A nanobody against a Yersiniaceae PAAR protein

A tryptophan stands out in one loop of the target, a PAAR domain-containing protein from Yersiniaceae. It lies two residues from a phenylalanine, and neighboring loops supply acidic side chains. The binder facing this site is a 116-residue nanobody. All structures here are models, and every verdict on binding is a prediction drawn from them, with nothing measured.

The target sequence, possibly one domain of the protein: MAMGYFLRVGDKTTCGGEILSGDPTFTWNGVPTARDGDAVSCGKHSGRYQICGGIQDIWDEGKMLAGTLDSISSCPCRATFINSIFDSSGKIKRCIRLESSGNQ

The starting nanobody: QVQLVESGGGLVRTGGSLRLSCAASGSGFSLWNVKWYRQAPGLQREWIATINSDGTTNYASSVEGRFTGSRENEETVYLYLNNLEPEDTAVYYCEVFILENRRFYWGQGTQVTVSS

Backbone model:
């Protein structure tokens, strides 16, 4: 089990960019929640990039919610995201698939 | 298990008002994010309102100014429908993100009928 976090508009990337769009109809403490495919900037390169990947089995209007363990930026840096939600409401346990039990 | 129940629908005249509610059966379930949808006969389901976890609201342009969402508490949310028109006739649904389960749930719907 690993601990991840949901992401929102304004959350930073490890390259100095930030999430630019989210679902205005689903907010986390008043800020739109980010999903697979939402817009993100890059701190190193101009242009508009996308969040790639989301949390399996959590679909908001046909798009997976974005997560710190599940999402990367499409920017050339391939940056990951830094969550702004730190309380327990924003946590999500991620089950990492293991090899067969006999080989642990 | 969680069951969502919409209530408050009914038959009203043009210009009338109704109060819809959305609540989970039992206790201990937080309605973290509540979206209201409606579906009129022969049409696609339409998002109309959101009541966010912090109590703030968002509305579709078709209902803004006439519909008001409010949060009674973590377990109950209302949608006030004012100045209703025949075009508002539909089945109204709530869709809820239940925080404890980290999942979206859908209610059964409540009928609203607006006569001229």
């Amino acid at each position: 089990m690993a601990m991840g976090y949901f992401l929102r508009v304004g959350d930073k990337t490890t390259c100095g960019g930030e999430i630019l769009s989210g679902d205005p109809t689903f907010t986390w403490n008043g800020v739109p929640t980010a999903r697979d495919g939402d817009a993100v900037s890059c701190g190193k390169h101009s242009g508009r990039y996308q969040i790639c990947g989301g949390i399996q089995d959590i679909w908001d209007e046909g798009k997976m919610l974005a997560g710190t363990l599940d999402s990367i930026s499409s920017c050339p840096c391939r940056a990951t995201f830094i969550n702004s939600i730190f309380d327990s409401s924003g946590k999500i346990k991620r089950c990492i698939r293991l090899e067969s039990s006999g080989n642990q | 298990q969680v069951q969502l129940v919409e209530s408050g629908g009914g038959l009203v005249r043009t210009g009338g008002s109704l109060r819809l509610s959305c609540a989970a059966s039992g206790s201990g379930f937080s309605l973290w994010n509540v979206k209201w949808y409606r579906q009129a006969p022969g049409l696609q389901r339409e998002w109309i309102a959101t009541i966010n976890s912090d109590g703030t609201t968002n509305y579709a342009s078709s209902v803004e100014g006439r519909f008001t969402g409010s949060r009674e508490n973590e377990e109950t949310v209302y949608l006030y429908l004012n100045n209703l028109e025949p075009e508002d006739t539909a089945v109204y649904y709530c869709e809820v993100f239940i925080l404890e389960n980290r999942r979206f749930y859908w209610g059964q719907g409540t009928q609203v009928t607006v006569s001229s």

Residues are numbered sequentially along each chain, not by an antibody scheme. Each variant is built on and compared with the template, the best design so far.

What does N33I do in CDR1, where the binder's asparagine rests against target F26? The result is a large predicted loss. The variant has no reliable pose, so its contacts cannot be read. A hydrocarbon suits an aromatic neighbor in principle, but isoleucine may be too bulky here.

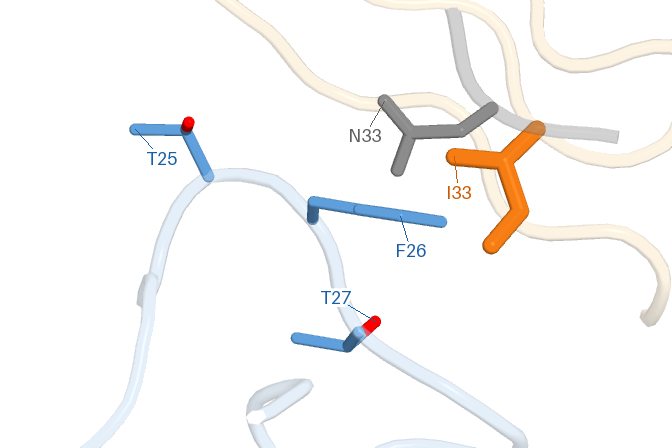
N33I beside target T25, F26 and T27, with the old side chain gray, the new one orange and target residues blue. Each close-up shows one of several predicted models, with close polar atoms joined by dashes; some don't hold up in repeat predictions, and the text doesn't count them.

How does N33I+S53Q+N58F fare? Binder N33 touches target F26, while in CDR2, S53 has no lasting contact and N58 only grazes target P24. Predicted affinity falls, and the placement is again uncertain. The loss is smaller than with N33I alone, so one or both CDR2 replacements may compensate in part.

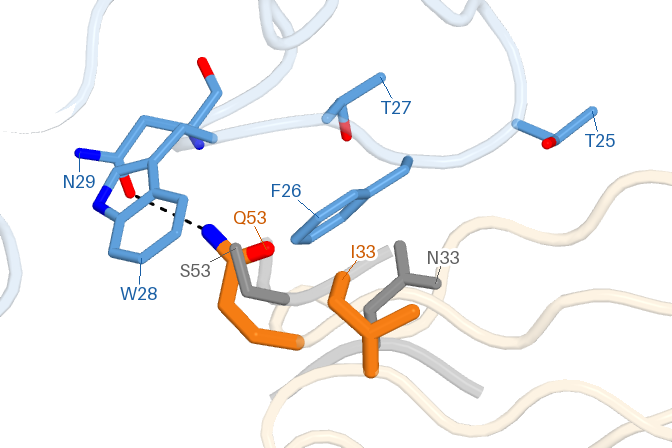
N33I and S53Q with target residues T25 through N29.

What about S53I alone, at a serine with no stable partner on the target? It is computed to be unfavorable. The isoleucine finds no partner either, so contacts do not explain the loss. An exposed hydrophobic group or a change in CDR2 shape could be responsible.

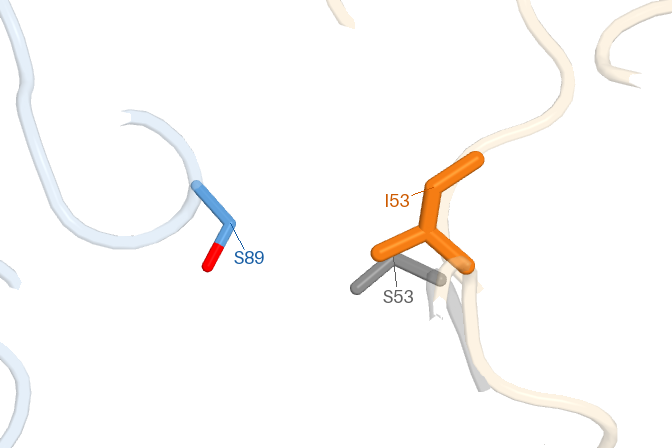
S53I and target S89, with the old binder laid onto the new pose.

What follows from W32Y, where the CDR1 tryptophan lies against target W28 and S89? It is predicted to destabilize the complex greatly, and no dependable pose emerges. Tyrosine is aromatic but smaller, and this template may rely on the broader tryptophan ring to hold its position.

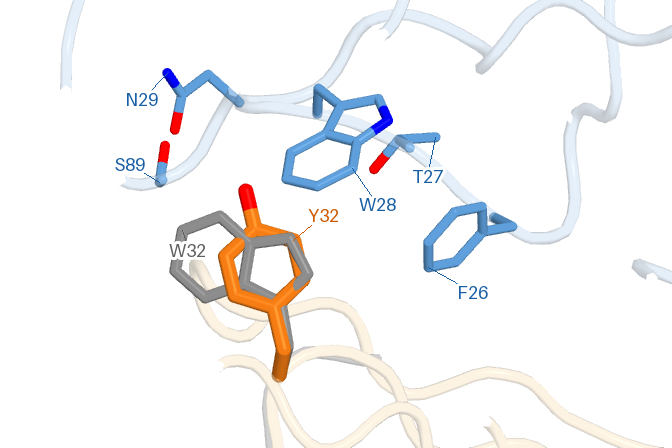
W32Y with target F26, T27, W28, N29 and S89.

How does the template respond to N33L+K35I+F104R? Binder N33 meets target F26. K35 forms salt bridges with target D23 and D60, and both touches and hydrogen-bonds to T25. F104, in CDR3, nestles among target F26, I58, W59 and D60. Predicted affinity falls steeply, and the model cannot place the variant with confidence. Removing a well-paired charge and putting another into a largely hydrophobic patch could each be costly, though their effects cannot be separated.

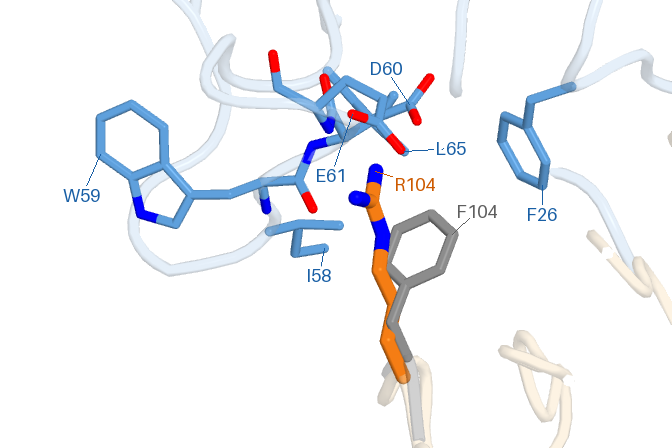
F104R with target F26, I58, W59, D60, E61 and L65, the variant laid onto the earlier design's pose.

What comes of S53T+E95Y+L99P? Binder S53 has no regular contact, E95 sits near the like charge of target E61, and L99 leans on target W28 and S89. The combination brings a large predicted loss and an unresolved pose. Tyrosine should remove the charge repulsion, but it adds bulk, and proline may distort CDR3. No single replacement can be blamed.

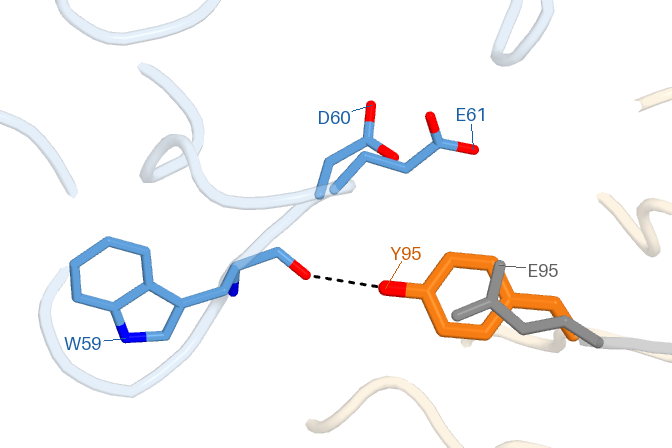
E95Y beside target W59, D60 and E61.

Next, what is the effect of K35R+S53Y+F104Y? The binder's lysine bridges target D23 and D60 and bonds to T25, its serine is unengaged, and its phenylalanine contacts target F26 and I58 through D60. The set is predicted to be harmful, with no trustworthy pose. Charge at 35 and an aromatic ring at 104 are both preserved, so exact shape may matter there, but the tyrosine at 53 could equally be the cause.

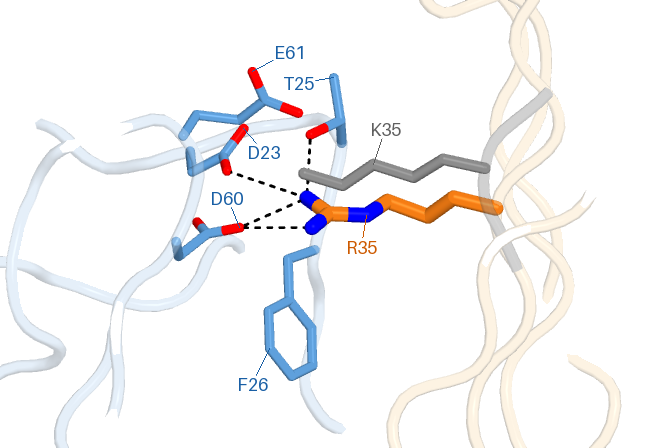
K35R with target D23, T25, F26, D60 and E61.

What happens with N33D, at the binder asparagine next to target F26? This is computed to be strongly unfavorable, and the binding geometry is left uncertain. Aspartate has nearly the same shape as asparagine, which points to its charge. An acid is probably ill suited to an aromatic contact on an already acidic site.

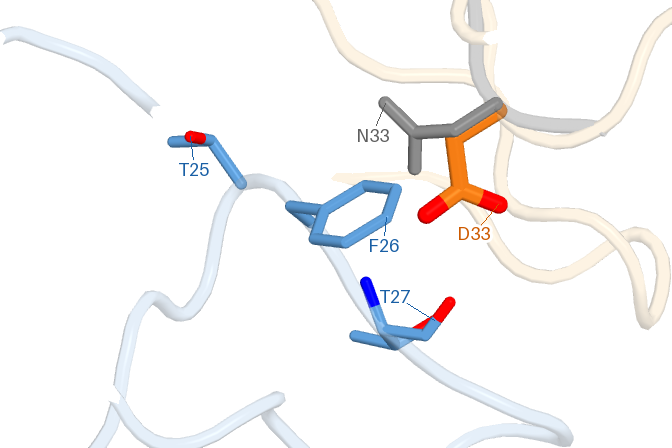
N33D with target T25, F26 and T27, the variant laid onto the earlier design's pose.

Where does W32F+N52M+F97M lead? Binder W32 touches target W28 and S89, N52 in CDR2 hydrogen-bonds to target T27, and F97 in CDR3 lies against target F26 and W28. Predicted affinity falls sharply, and no convincing pose is found. The variant shrinks one ring, removes another and gives up a polar amide, and any of these might account for the result.

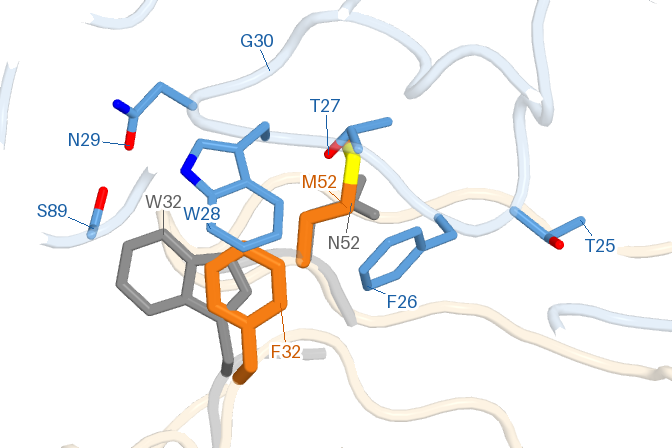
W32F and N52M with target T25 through G30 and S89, the variant laid onto the earlier design's pose.

What does T50S change in CDR2, where the binder's threonine touches target T25 and hydrogen-bonds to its backbone? It gives a predicted gain and becomes the template. Serine retains both interactions. In CDR3, L99 trades target S89 for D87, while R102 gains contact with target G90 and loses a bond to the K91 backbone. Dropping a methyl group may let the binder settle more comfortably, though the unchanged local contacts do not show this.

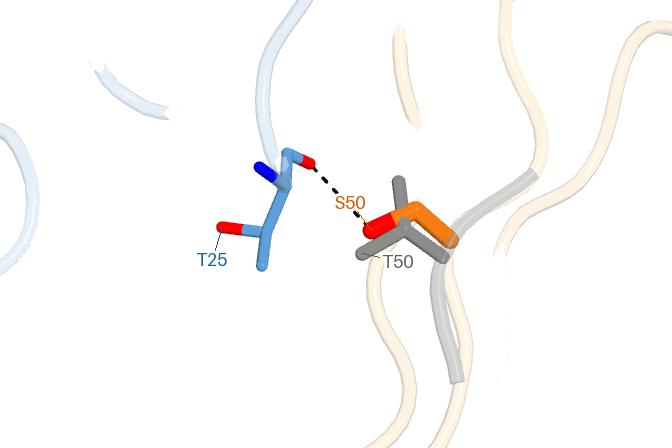
T50S beside target T25.

How does N33V+N52Q+N58L perform? Binder N33 contacts target F26, N52 hydrogen-bonds to target T27, and N58 just brushes target P24. Predicted affinity rises, and all three replacements are carried forward. Valine keeps the F26 contact, and leucine reaches target T25. Glutamine keeps the T27 bond, rests against that residue and adds bonds to the backbones of T25 and T27. Its longer reach is a plausible benefit, but the credit belongs to the set. Valine's presence suggests that position 33 can take a compact hydrophobic group, at least with these neighbors.

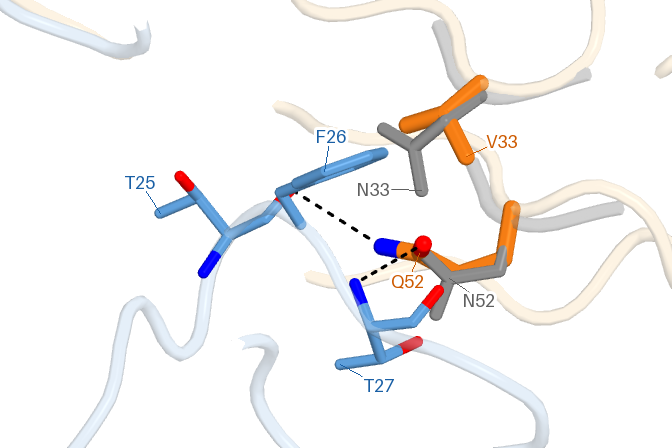
N52Q and N33V with target T25, F26 and T27.

What is the effect of F97T, at the binder ring that meets both target F26 and W28? It is predicted to be very harmful. Threonine makes no lasting contact, and the pose shifts. Binder W32 picks up target L65 and K35 pairs with target E61, but framework Y37 loses its packing on E61, S50 loses its packing on target T25, and Q52 loses its bond to the T25 backbone. The phenylalanine seems to hold the wider interface in register.

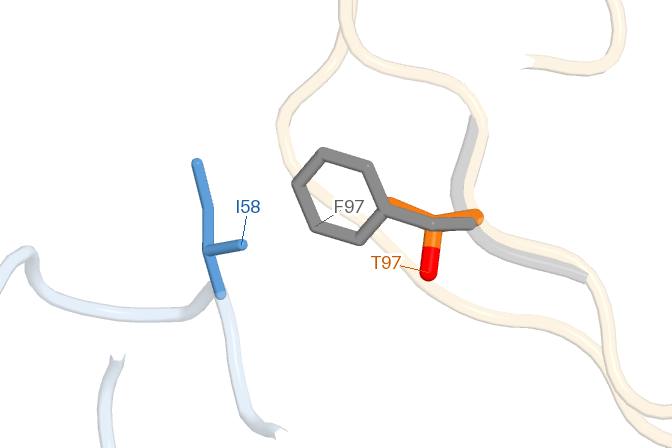
F97T and target I58, with the old binder laid onto the new pose.

What about R102I in CDR3? The binder's arginine now lies along target F6, S88, S89 and G90 and hydrogen-bonds to the S88 backbone. A large predicted loss follows. Isoleucine touches target F6, I58 and I92 but cannot make that bond. Elsewhere, binder W32 and L99 gain target S89 and R45 pairs with target E61, while S50 loses its packing on target T25 and L99 leaves target W28. The new contacts apparently cannot make up for a long, polar side chain fitted to this loop.

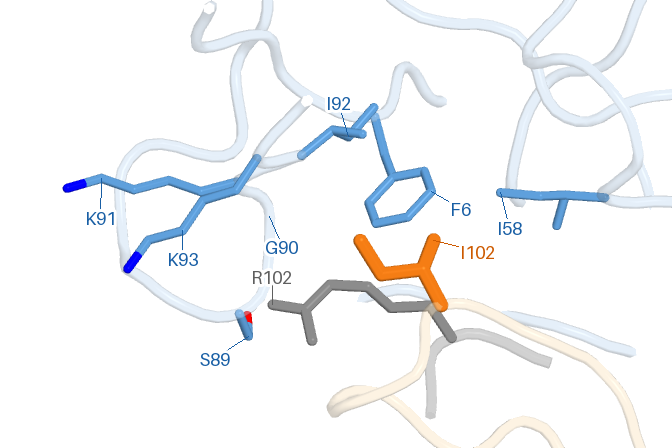
R102I with target F6, I58 and S89 through K93.

How does F97E fare, in place of the binder phenylalanine against target F26 and W28? It is predicted to destabilize the complex severely, leaving no reliable pose. As with threonine, the loss of a broad hydrophobic surface is the likely cause, and a negative charge beside two rings probably adds to the cost.

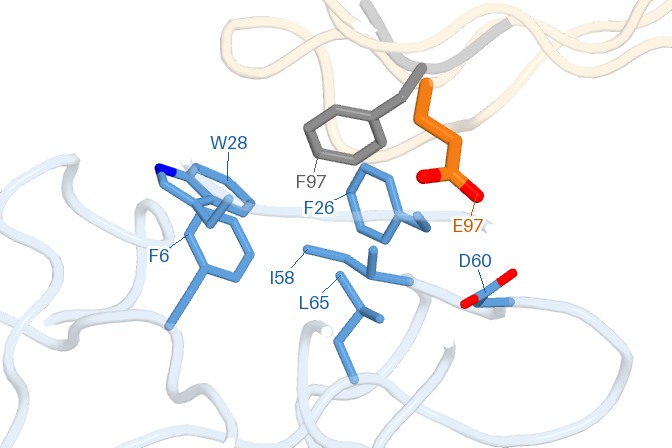
F97E with target F6, F26, W28, I58, D60 and L65, the variant laid onto the earlier design's pose.

What does S50T do on the current template, where the binder's serine touches target T25 and bonds to its backbone? Predicted affinity falls a long way. Threonine still touches T25, but the hydrogen bond disappears. It made that bond in the starting design, so the newer neighbors may leave its methyl group less room and turn the hydroxyl away. Both comparisons favor serine in the models.

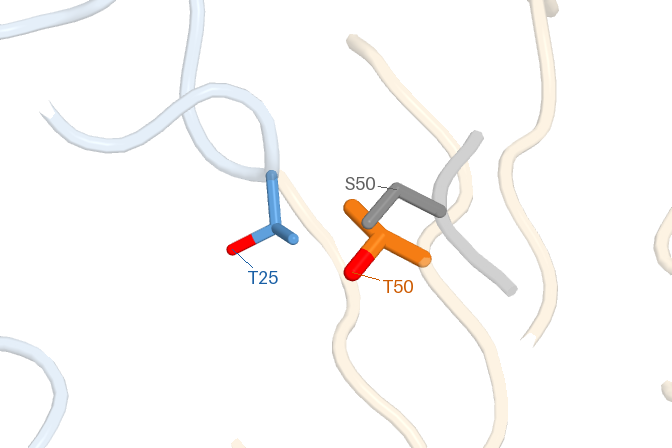
S50T beside target T25.

And what does W32Y do here, with the binder's tryptophan now against target F26 and W28? It is computed to be favorable and is kept. Tyrosine retains W28 and gives up F26, while binder L58 gains contact with target P24. These contacts do not fully explain the gain. The same replacement brought a large predicted loss in the starting design, so the intervening changes at 33, 50, 52 and 58 probably supply support that the smaller ring lacked.

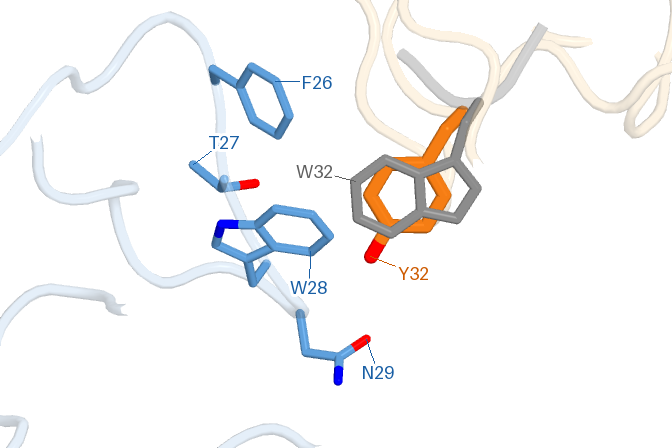
W32Y with target F26, T27, W28 and N29.

This last variant is the best overall, with a confidently modeled interface and a large predicted gain over the start. It carries W32Y+N33V+T50S+N52Q+N58L.

Its sequence: QVQLVESGGGLVRTGGSLRLSCAASGSGFSLYVVKWYRQAPGLQREWIASIQSDGTTLYASSVEGRFTGSRENEETVYLYLNNLEPEDTAVYYCEVFILENRRFYWGQGTQVTVSS

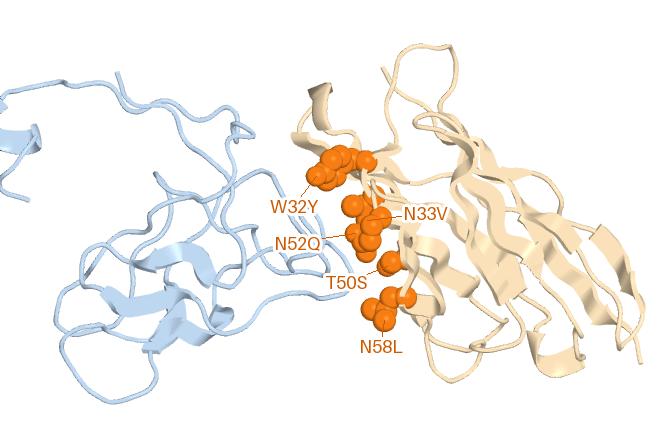
The final complex, with the target pale blue, the binder pale orange and side chains that differ from the start as orange spheres.

The predictions favor a binder that covers the target's F26 and W28 with hydrophobic side chains while hydrogen-bonding to T25 and T27. Single replacements give the clearest support to three binder residues: phenylalanine at 97 against both rings, arginine at 102 along target S88 to G90, and a small serine at 50 bonded to the T25 backbone. Valine at 33, glutamine at 52 and leucine at 58 are favored as a group, and tyrosine at 32 improves on tryptophan only in that later setting. Binder K35, pairing with target D23 and D60, and F104, against target F26 and I58 through D60, also appear worth keeping, although neither was changed alone.

The models disfavor acids at binder positions 33 and 97, a small polar residue at 97, and isoleucine at 33, 53 or 102. Because a replacement's predicted effect can reverse as its neighbors change, each preference is best read together with the template on which it was found.